# Shaping an antibody Fv against a heme-binding protein

The target is a heme-binding protein, whose residues carry no prefix: MSTTIKTLQLADARRIIAAATKKAEEIKQPMCIAVADAGGNLLAFERMENAWMGSIDISQKKAWTSRAFDIETGQLAAHSQSGGQFFGIHASNDGKVMIFAGGIPIKQDDKVIGSIGVSGGSGEQDHSVAEAGAAAF

The starting Fv, numbered sequentially along its heavy (H:) and light (L:) chains: VH: EVQLVQSGGGLVQPGRSLRLSCTASGFTFDDYAMSWVRQAPGKGLEWVGFIRNKANGGTTEYAASVKGRFTISRDDSKSIAYLQMNSLKTEDTAVYYCTRLPFMFDYWGQGTLVTVSS VL: DVVMTQSPLSLPVTPGEPASISCRSSQSLETEYYTASVDWYLQKPGQSPQLLIYLTSNRASGVPDRFSGSGSGTDFTLKISRVEAEDVGVYYCMQLDKKGRYTFGPGTKVDIK

Here is the predicted structure of the unmutated complex.
Amino acid sequence: MSTTIKTLQLADARRIIAAATKKAEEIKQPMCIAVADAGGNLLAFERMENAWMGSIDISQKKAWTSRAFDIETGQLAAHSQSGGQFFGIHASNDGKVMIFAGGIPIKQDDKVIGSIGVSGGSGEQDHSVAEAGAAAF
Amino acid sequence: EVQLVQSGGGLVQPGRSLRLSCTASGFTFDDYAMSWVRQAPGKGLEWVGFIRNKANGGTTEYAASVKGRFTISRDDSKSIAYLQMNSLKTEDTAVYYCTRLPFMFDYWGQGTLVTVSS
Amino acid sequence: DVVMTQSPLSLPVTPGEPASISCRSSQSLETEYYTASVDWYLQKPGQSPQLLIYLTSNRASGVPDRFSGSGSGTDFTLKISRVEAEDVGVYYCMQLDKKGRYTFGPGTKVDIK
């Protein structure tokens, strides 16, 4: 027996990215912003002018990580430190698991329907930009 | 249905040993870390330790209060987690809960009372 | 090294009214890379603890939407929008420290007055 799942649509992703971009501009920190659908696949992506090239990959992997484990990447980081239950998780999945802030799952009716990943500044900046994007859904 | 059914426990004298068992069903045991949490009579909850699943190394972590005296192990073929308690002290008297540990303690066993008294 | 406190330790409530429980950690676990969070557990009289809220604000499966969690840094809150008789028990917050160790708060006993 199959079931249906809800997922973000492109129009949702564009709205999310616009809000995240606005927040990044307010804090004057160029970012890479990725939105993934319910399957963890890239739905939309934006690199702001002067955002780090390395953040292109990292933002997308933060979105993927957040959907793959249904957790903020900053929260996963706390569980992934030496002595933590998930220490070493960052080496799994061919290195796709990001264990630092900036990834947030996007929910509707208590179900994760996609995610946002942001990279380009400090963990606090990445997280705040991701929050602003997720809130615009 | 996820179930954690505990056994073992009882009254023991200080300095003695006891082993608790936690039998899991309704999920793929091998995919989960397992943890023990205790509650002294009339007191709050205290984490005891956990054991990682094999994919994450199968290693253990312990609270300072029990490190060196308690050992957590697992038998994945039987879906059982164990808590071996050695050199028991009166302050180890508590109800002991086994728990499943993905990111938090999401399912709890029924609890097993251990009383350490002369 | 982290100490968790809860306020109040005892909370008499009238059914139908809201309730709020505060949880505070002795130091922030937030860094540039890590986001602090707490989990909330309810232990009803004579029962094992049960998960209510995980990772600060996510309701566990089967938990009614009258329960909500929030907070950041060192300060976290569990709210019950309209208390029901079945909500009596002891509520514990819990935080994971940076070394992977778990620390529970002392508990808040919620009773019908």

Every structure and every verdict on binding here comes from computation, not experiment.

## The light chain along the Gly74–His79 helix

The first trial changes L:leucine 55 to asparagine. This CDR-L2 leucine rests against Ile71 and Gln75, and its backbone hydrogen-bonds to Gln75. The result is a predicted loss, so the starting design remains the parent, the best so far. The complex can no longer be modelled reliably, probably because a polar amide is a poor cover for Ile71.

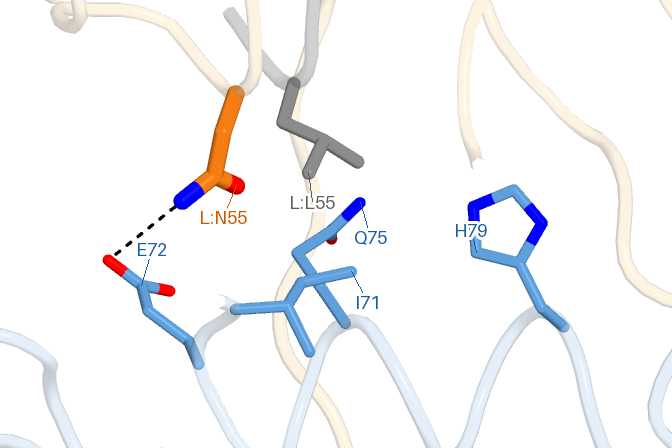
L:leucine 55 to asparagine near Ile71, Gln75 and His79, with the old side chain gray, the new one orange and target residues blue. Throughout, dashed lines are the polar contacts of just the one model drawn; a bond that most other predictions lack is treated as absent in the text.

Trial 2 pairs L:threonine 35 to lysine with L:serine 37 to asparagine, both in CDR-L1. The threonine lies against Gly74 and Gln75, bonding backbone to backbone with Gly74; the serine only grazes Gln75. The pair is expected to hurt and is dropped. No dependable binding arrangement emerges, and larger side chains may crowd this close approach to the helix.

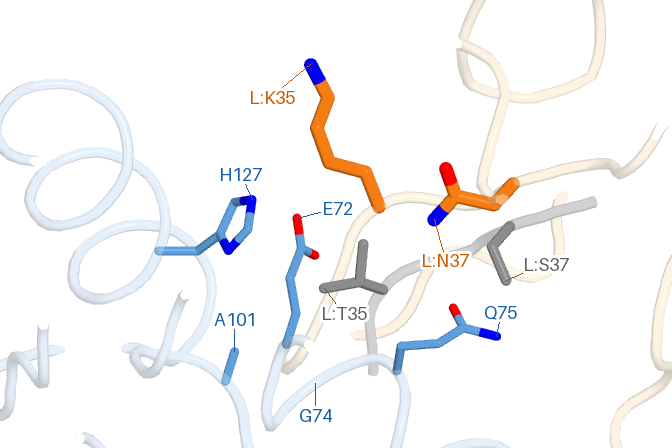
L:threonine 35 to lysine and L:serine 37 to asparagine, with Glu72, Gly74 and Gln75.

Trial 3 combines L:tyrosine 34 to histidine, L:leucine 55 to valine and L:leucine 96 to phenylalanine. The tyrosine touches Ala77 and hydrogen-bonds to Gln81, L:Leu55 covers Ile71 and Gln75, and L:Leu96 meets His79. Predicted binding is about unchanged, and the parent stays. The histidine shifts to Gly74 and Ala78, the valine still covers both partners, and the phenylalanine adds Ala78. L:Thr35 loses Gly74 while new hydrogen bonds form to Gln75 and Lys107, so the exchanges may cancel.

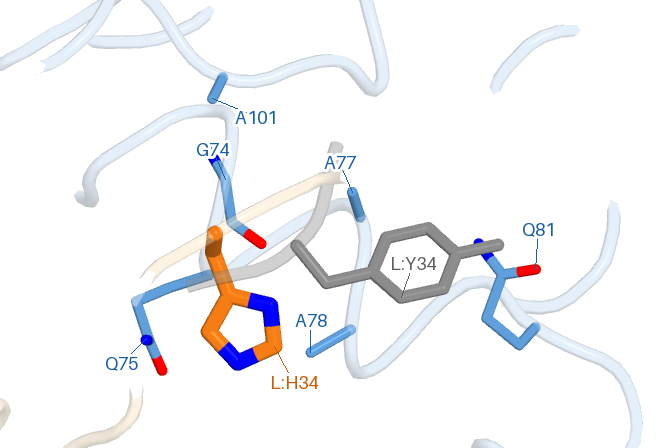
L:tyrosine 34 to histidine, with Gly74, Ala77, Ala78 and Gln81.

Trial 4 takes L:threonine 31 to aspartate and L:threonine 35 to glutamate. The first skims Glu124; the second holds Gly74 and Gln75. This variant is less likely to bind, by the model, and is discarded. Its placement is uncertain, but repulsion is plausible, since both acids would sit near target glutamates, Glu124 and Glu72.

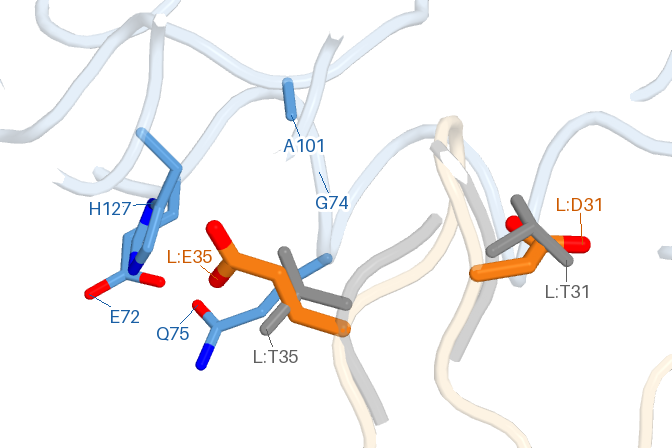
L:threonine 31 to aspartate and L:threonine 35 to glutamate, with Glu72, Gly74 and His127.

## CDR-H3 and the light-chain loops

Trial 5 changes H:phenylalanine 103 to tyrosine and L:glycine 100 to tyrosine. The phenylalanine fills a largely hydrophobic pocket of Phe69, Ile71, Leu76, His79 and Phe86, while the glycine brushes Gly83 and Gly84. Together they give a predicted loss, and neither is adopted. With no trustworthy complex, blame is hard to assign, though a ring replacing glycine could crowd the target loop or distort CDR-L3.

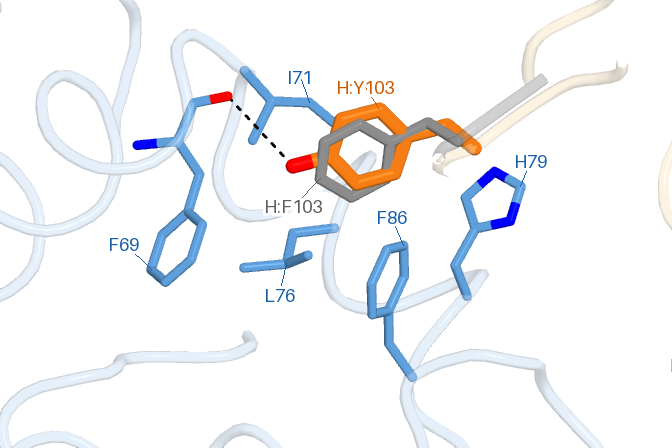
H:phenylalanine 103 to tyrosine among Phe69, Ile71, Leu76, His79 and Phe86.

Trial 6 tries H:phenylalanine 103 to leucine in that same pocket, with L:glutamate 30 to alanine, a position without lasting target contact. The combination is expected to hurt, leaving the parent unchanged. The model again cannot settle on a complex. I suspect leucine underfills the pocket, but the alanine is not tested separately.

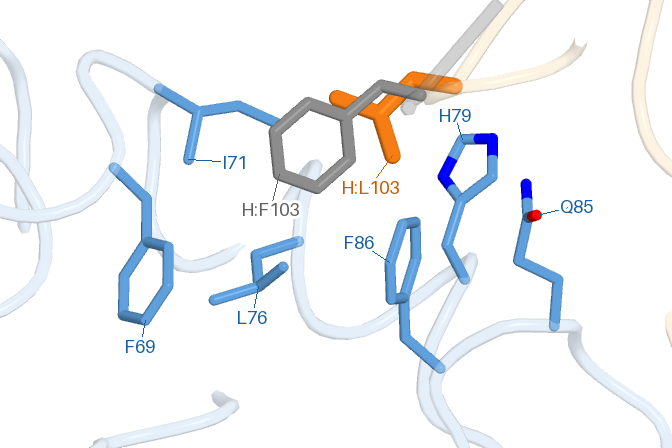
H:phenylalanine 103 to leucine, with Phe69, Ile71, Leu76, His79 and Phe86.

Trial 7 makes one mutation, L:threonine 35 to isoleucine, at the contact with Gly74 and Gln75. It is a predicted loss and is not kept. The Fv has no reliable placement. Lysine, glutamate and isoleucine differ in chemistry but all exceed threonine in size, suggesting little room where the two backbones meet.

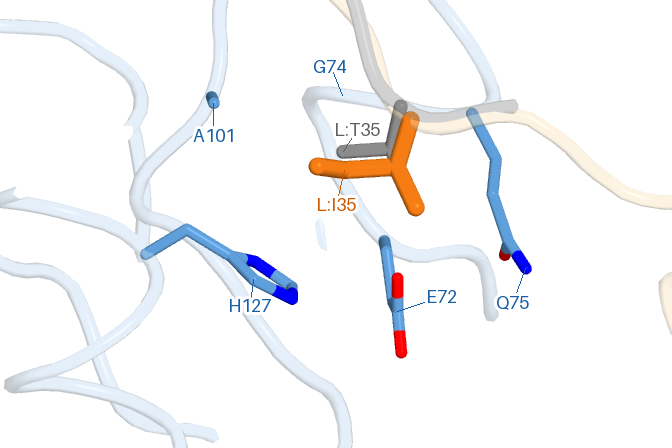
L:threonine 35 to isoleucine beside Glu72, Gly74 and Gln75.

Trial 8 joins H:asparagine 56 to phenylalanine with H:phenylalanine 103 to tyrosine. The CDR-H2 asparagine hardly reaches Gln85 and Phe86; H:Phe103 occupies the pocket. The design is more likely to bind, by the model, and becomes the parent. H:Phe56 lies against Phe86 and Ile89, while H:Tyr103 keeps Ile71, His79 and Phe86 and hydrogen-bonds to the Phe69 backbone. Either the added hydrophobic cover or the hydroxyl could be responsible. Tyrosine can evidently fit, which points to the glycine mutation as the trouble in trial 5.

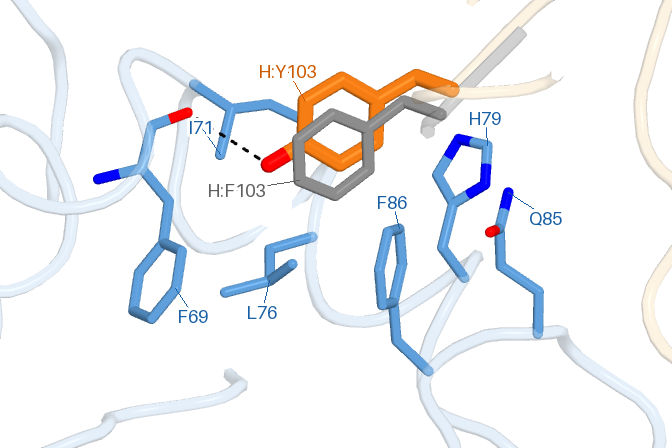
H:phenylalanine 103 to tyrosine, with Phe69, Ile71, His79, Gln85 and Phe86.

## CDR-L3 and CDR-L1 around Ala78 and Phe100

Trial 9 changes only L:lysine 98 to leucine, where the lysine makes glancing contact with Gln81 and Ser82. This is a predicted gain, and it is carried forward. The leucine settles against Ala78, taking over a contact from L:Tyr34. A nonpolar side chain probably covers that methyl group better than a flexible, charged one can.

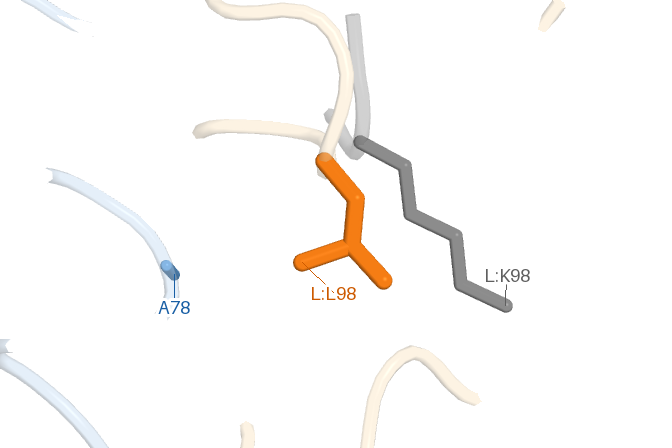
L:lysine 98 to leucine beside Ala78.

Trial 10 brings together H:tyrosine 103 to phenylalanine, L:tyrosine 34 to glutamate and L:tyrosine 54 to glutamine. These tyrosines respectively bond to the Phe69 backbone, engage Ala77 and Gln81, and graze Lys107. The set is expected to hurt, so the parent stands. H:Phe103 reaches Leu76 but cannot make the hydrogen bond, and L:Gln54 has no stable partner. L:Glu34 retains the Gln81 bond and touches Ala78, which L:Leu98 loses. Any of these shifts could contribute.

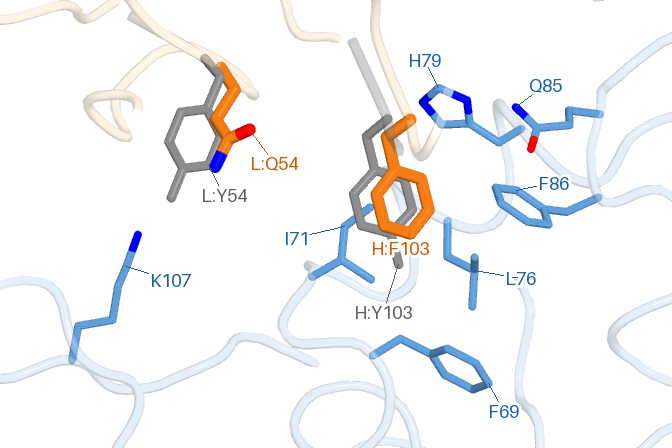
H:tyrosine 103 to phenylalanine and L:tyrosine 54 to glutamine, with Phe69, Leu76, Phe86 and Lys107.

Trial 11 changes L:tyrosine 33 to lysine and L:leucine 96 to isoleucine. The tyrosine leans on Phe100 and pairs its backbone with that of Ala101; the leucine touches Ala78 and His79. The model finds this design more likely to bind, making it the new parent. Both replacements keep the same partners, so the contacts do not explain the gain.

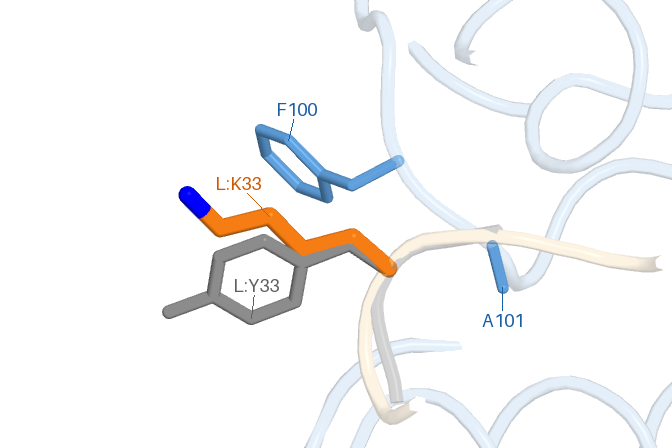
L:tyrosine 33 to lysine, with Phe100 and Ala101.

Trial 12 reworks CDR-L1: L:glutamate 30 to serine, L:lysine 33 to tyrosine and L:alanine 36 to proline. Only the lysine has steady contacts, with Phe100 and Ala101. The three are expected to help and pass into the parent. The restored tyrosine keeps those contacts, adds Ala77 and Ile99, and hydrogen-bonds to the Ile99 backbone. L:Thr31 gains hydrogen bonds to Glu124, although L:Tyr34 loses its bond to Gln81 and L:Thr35 one to Glu72. The serine and proline stay off the target, but may shape the loop so that the ring sits better than before.

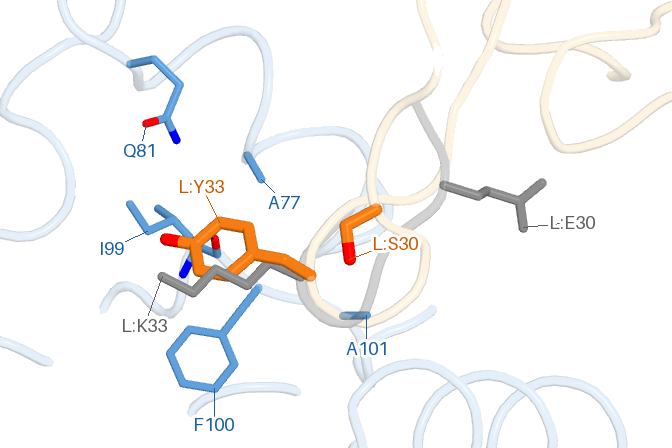
L:lysine 33 to tyrosine and L:glutamate 30 to serine, with Ala77, Ile99, Phe100 and Ala101.

## The Gly83 loop, the Phe69 pocket and the helix

Trial 13 changes H:arginine 52 to glycine, L:tyrosine 54 to glycine and L:leucine 55 to phenylalanine. The arginine hydrogen-bonds to the backbone of Gly83 and Gly84 and touches Gln85; the tyrosine now bonds to Lys107; the leucine covers Ile71 and Gln75. A predicted loss follows, and the parent is retained. The phenylalanine keeps the leucine's partners, but neither glycine holds the target, and L:Asn58 also releases Lys107. Those missing polar anchors are the likely cost.

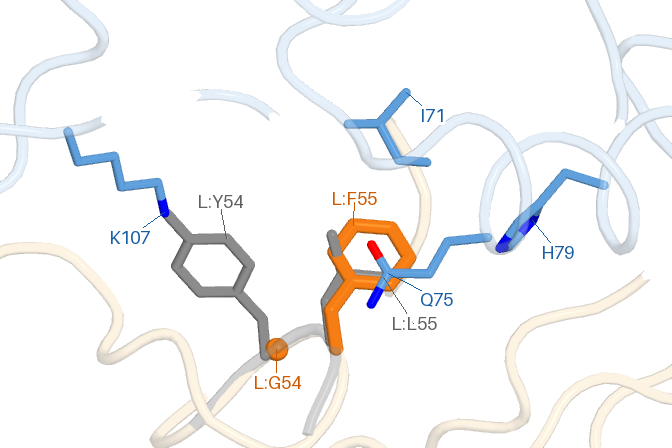
L:leucine 55 to phenylalanine and L:tyrosine 54 to glycine, with Ile71, Gln75 and Lys107.

Trial 14 pairs H:tyrosine 103 to phenylalanine, at the Phe69 hydrogen bond, with L:isoleucine 96 to proline, against His79. The variant is less likely to bind, by the model, and is set aside. The phenylalanine fills the pocket and the proline still meets His79. L:Arg59 gains a salt bridge to Asp110, but the bonds from H:Tyr103 to Phe69 and L:Tyr54 to Lys107 disappear. As in trial 10, the hydroxyl may matter, though proline could also strain CDR-L3.

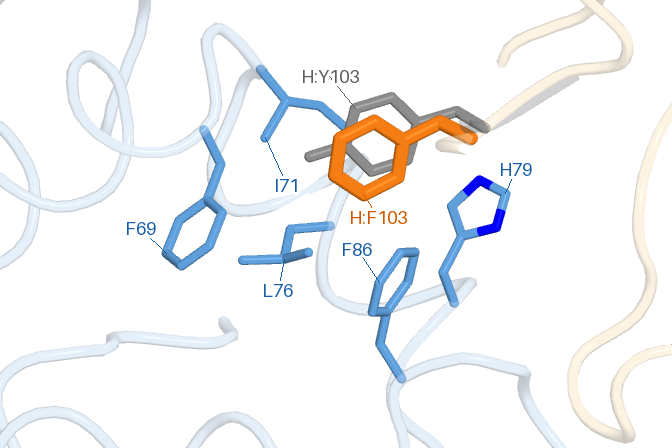
H:tyrosine 103 to phenylalanine within Phe69, Ile71, Leu76, His79 and Phe86.

Trial 15 changes L:tyrosine 33 to leucine and L:isoleucine 96 to asparagine. The tyrosine spans Ala77, Ile99 and Phe100, and the isoleucine touches His79. This pair is expected to hurt and goes no further. L:Leu33 keeps only the backbone bond to Ala101, and L:Asn96 trades His79 for a hydrogen bond to the Ala78 backbone. That bond probably cannot repay the lost packing.

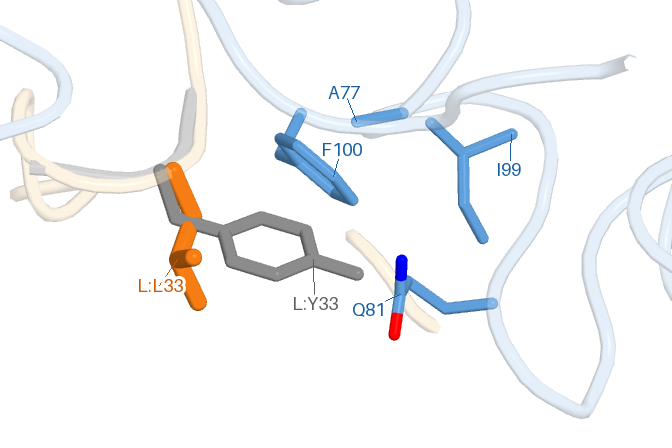
L:tyrosine 33 to leucine, with Ala77, Gln81, Ile99 and Phe100.

Trial 16 makes H:tyrosine 103 to arginine in the pocket and L:leucine 98 to isoleucine at the Ala78 contact. The predicted loss is large, and both are rejected. The arginine still touches Ile71, His79 and Phe86, but loses the Phe69 bond, and its backbone takes over from H:Pro102 in bonding to Gln85. The isoleucine leaves Ala78, only skimming Gln81 and Ser82. Burying a charge among hydrophobic residues is a likely penalty, compounded by that lost contact.

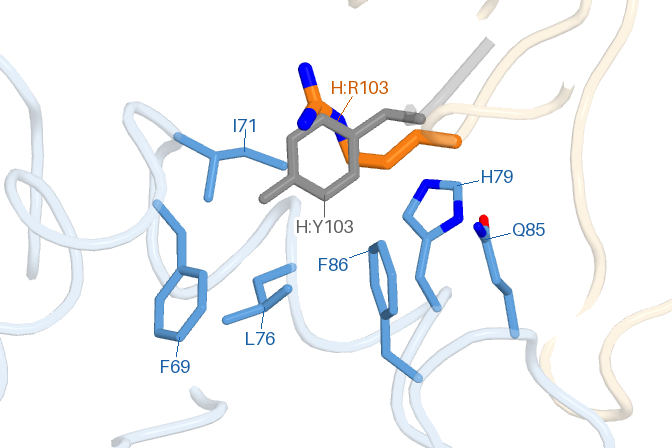
H:tyrosine 103 to arginine, with Phe69, Ile71, His79, Gln85 and Phe86.

Trial 17 changes L:tyrosine 33 to phenylalanine, L:tyrosine 34 to tryptophan and L:lysine 99 to asparagine. L:Tyr33 bonds to the Ile99 backbone, L:Tyr34 covers Ala77, Ala78 and Gln81, and the lysine brushes Ser82 through Gly84. The design is much less likely to bind, by the model, so the parent remains. The phenylalanine loses Ile99 and picks up Gln81, which the tryptophan gives up; the asparagine remains marginal. L:Thr31 also loses its bonds to Glu124, suggesting that the altered rings unseat CDR-L1.

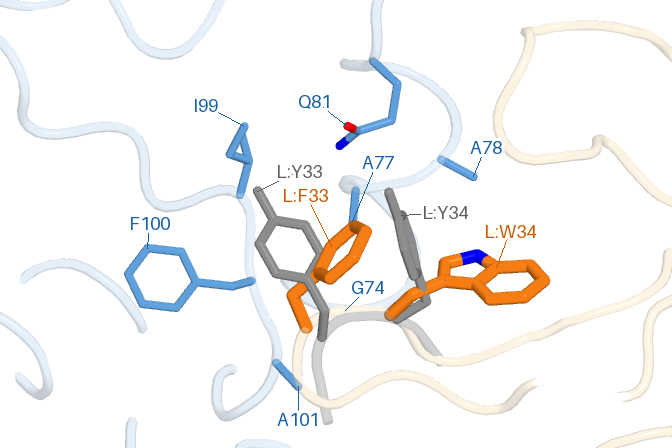
L:tyrosine 33 to phenylalanine and L:tyrosine 34 to tryptophan, with Ala77, Ala78, Gln81, Ile99 and Phe100.

## The whole interface

The best design is that of trial 12, confidently modelled and a large predicted gain over the start. It carries the new residues H:Phe56, H:Tyr103, L:Ser30, L:Pro36, L:Ile96 and L:Leu98.

Its sequence: VH: EVQLVQSGGGLVQPGRSLRLSCTASGFTFDDYAMSWVRQAPGKGLEWVGFIRNKAFGGTTEYAASVKGRFTISRDDSKSIAYLQMNSLKTEDTAVYYCTRLPYMFDYWGQGTLVTVSS VL: DVVMTQSPLSLPVTPGEPASISCRSSQSLSTEYYTPSVDWYLQKPGQSPQLLIYLTSNRASGVPDRFSGSGSGTDFTLKISRVEAEDVGVYYCMQIDLKGRYTFGPGTKVDIK

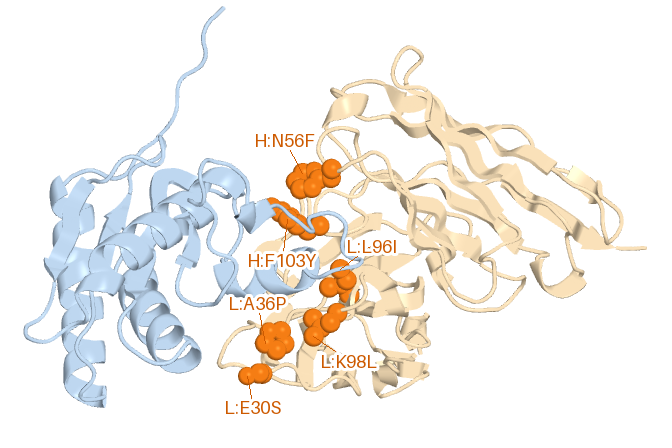
The final complex, with the target pale blue, the binder pale orange and side chains that differ from the start as orange spheres.

The predictions favor aromatic rings on both sides of Phe86: tyrosine at H:103, filling the pocket and bonding to the Phe69 backbone, and phenylalanine at H:56, reaching Ile89. Along the helix they favor nonpolar side chains at L:55, L:96 and L:98, covering Ile71, His79 and Ala78, with a small threonine at L:35 against Gly74. In the final CDR-L1, tyrosines at L:33 and L:34 suit the surface from Ala77 to Phe100. Hydrogen bonds complete the site: H:Arg52 to the Gly83 loop, the CDR-H3 backbone to Gln85, L:Thr31 to Glu124, and L:Tyr54 and L:Asn58 to Lys107.

They disfavor bulk at L:35, asparagine at L:55 and, on evidence from combined mutations, leucine or arginine at H:103, a ring at L:100 and stripping away the polar anchors. Only L:Leu98 is individually shown to give a predicted gain; the other gains belong to groups of mutations.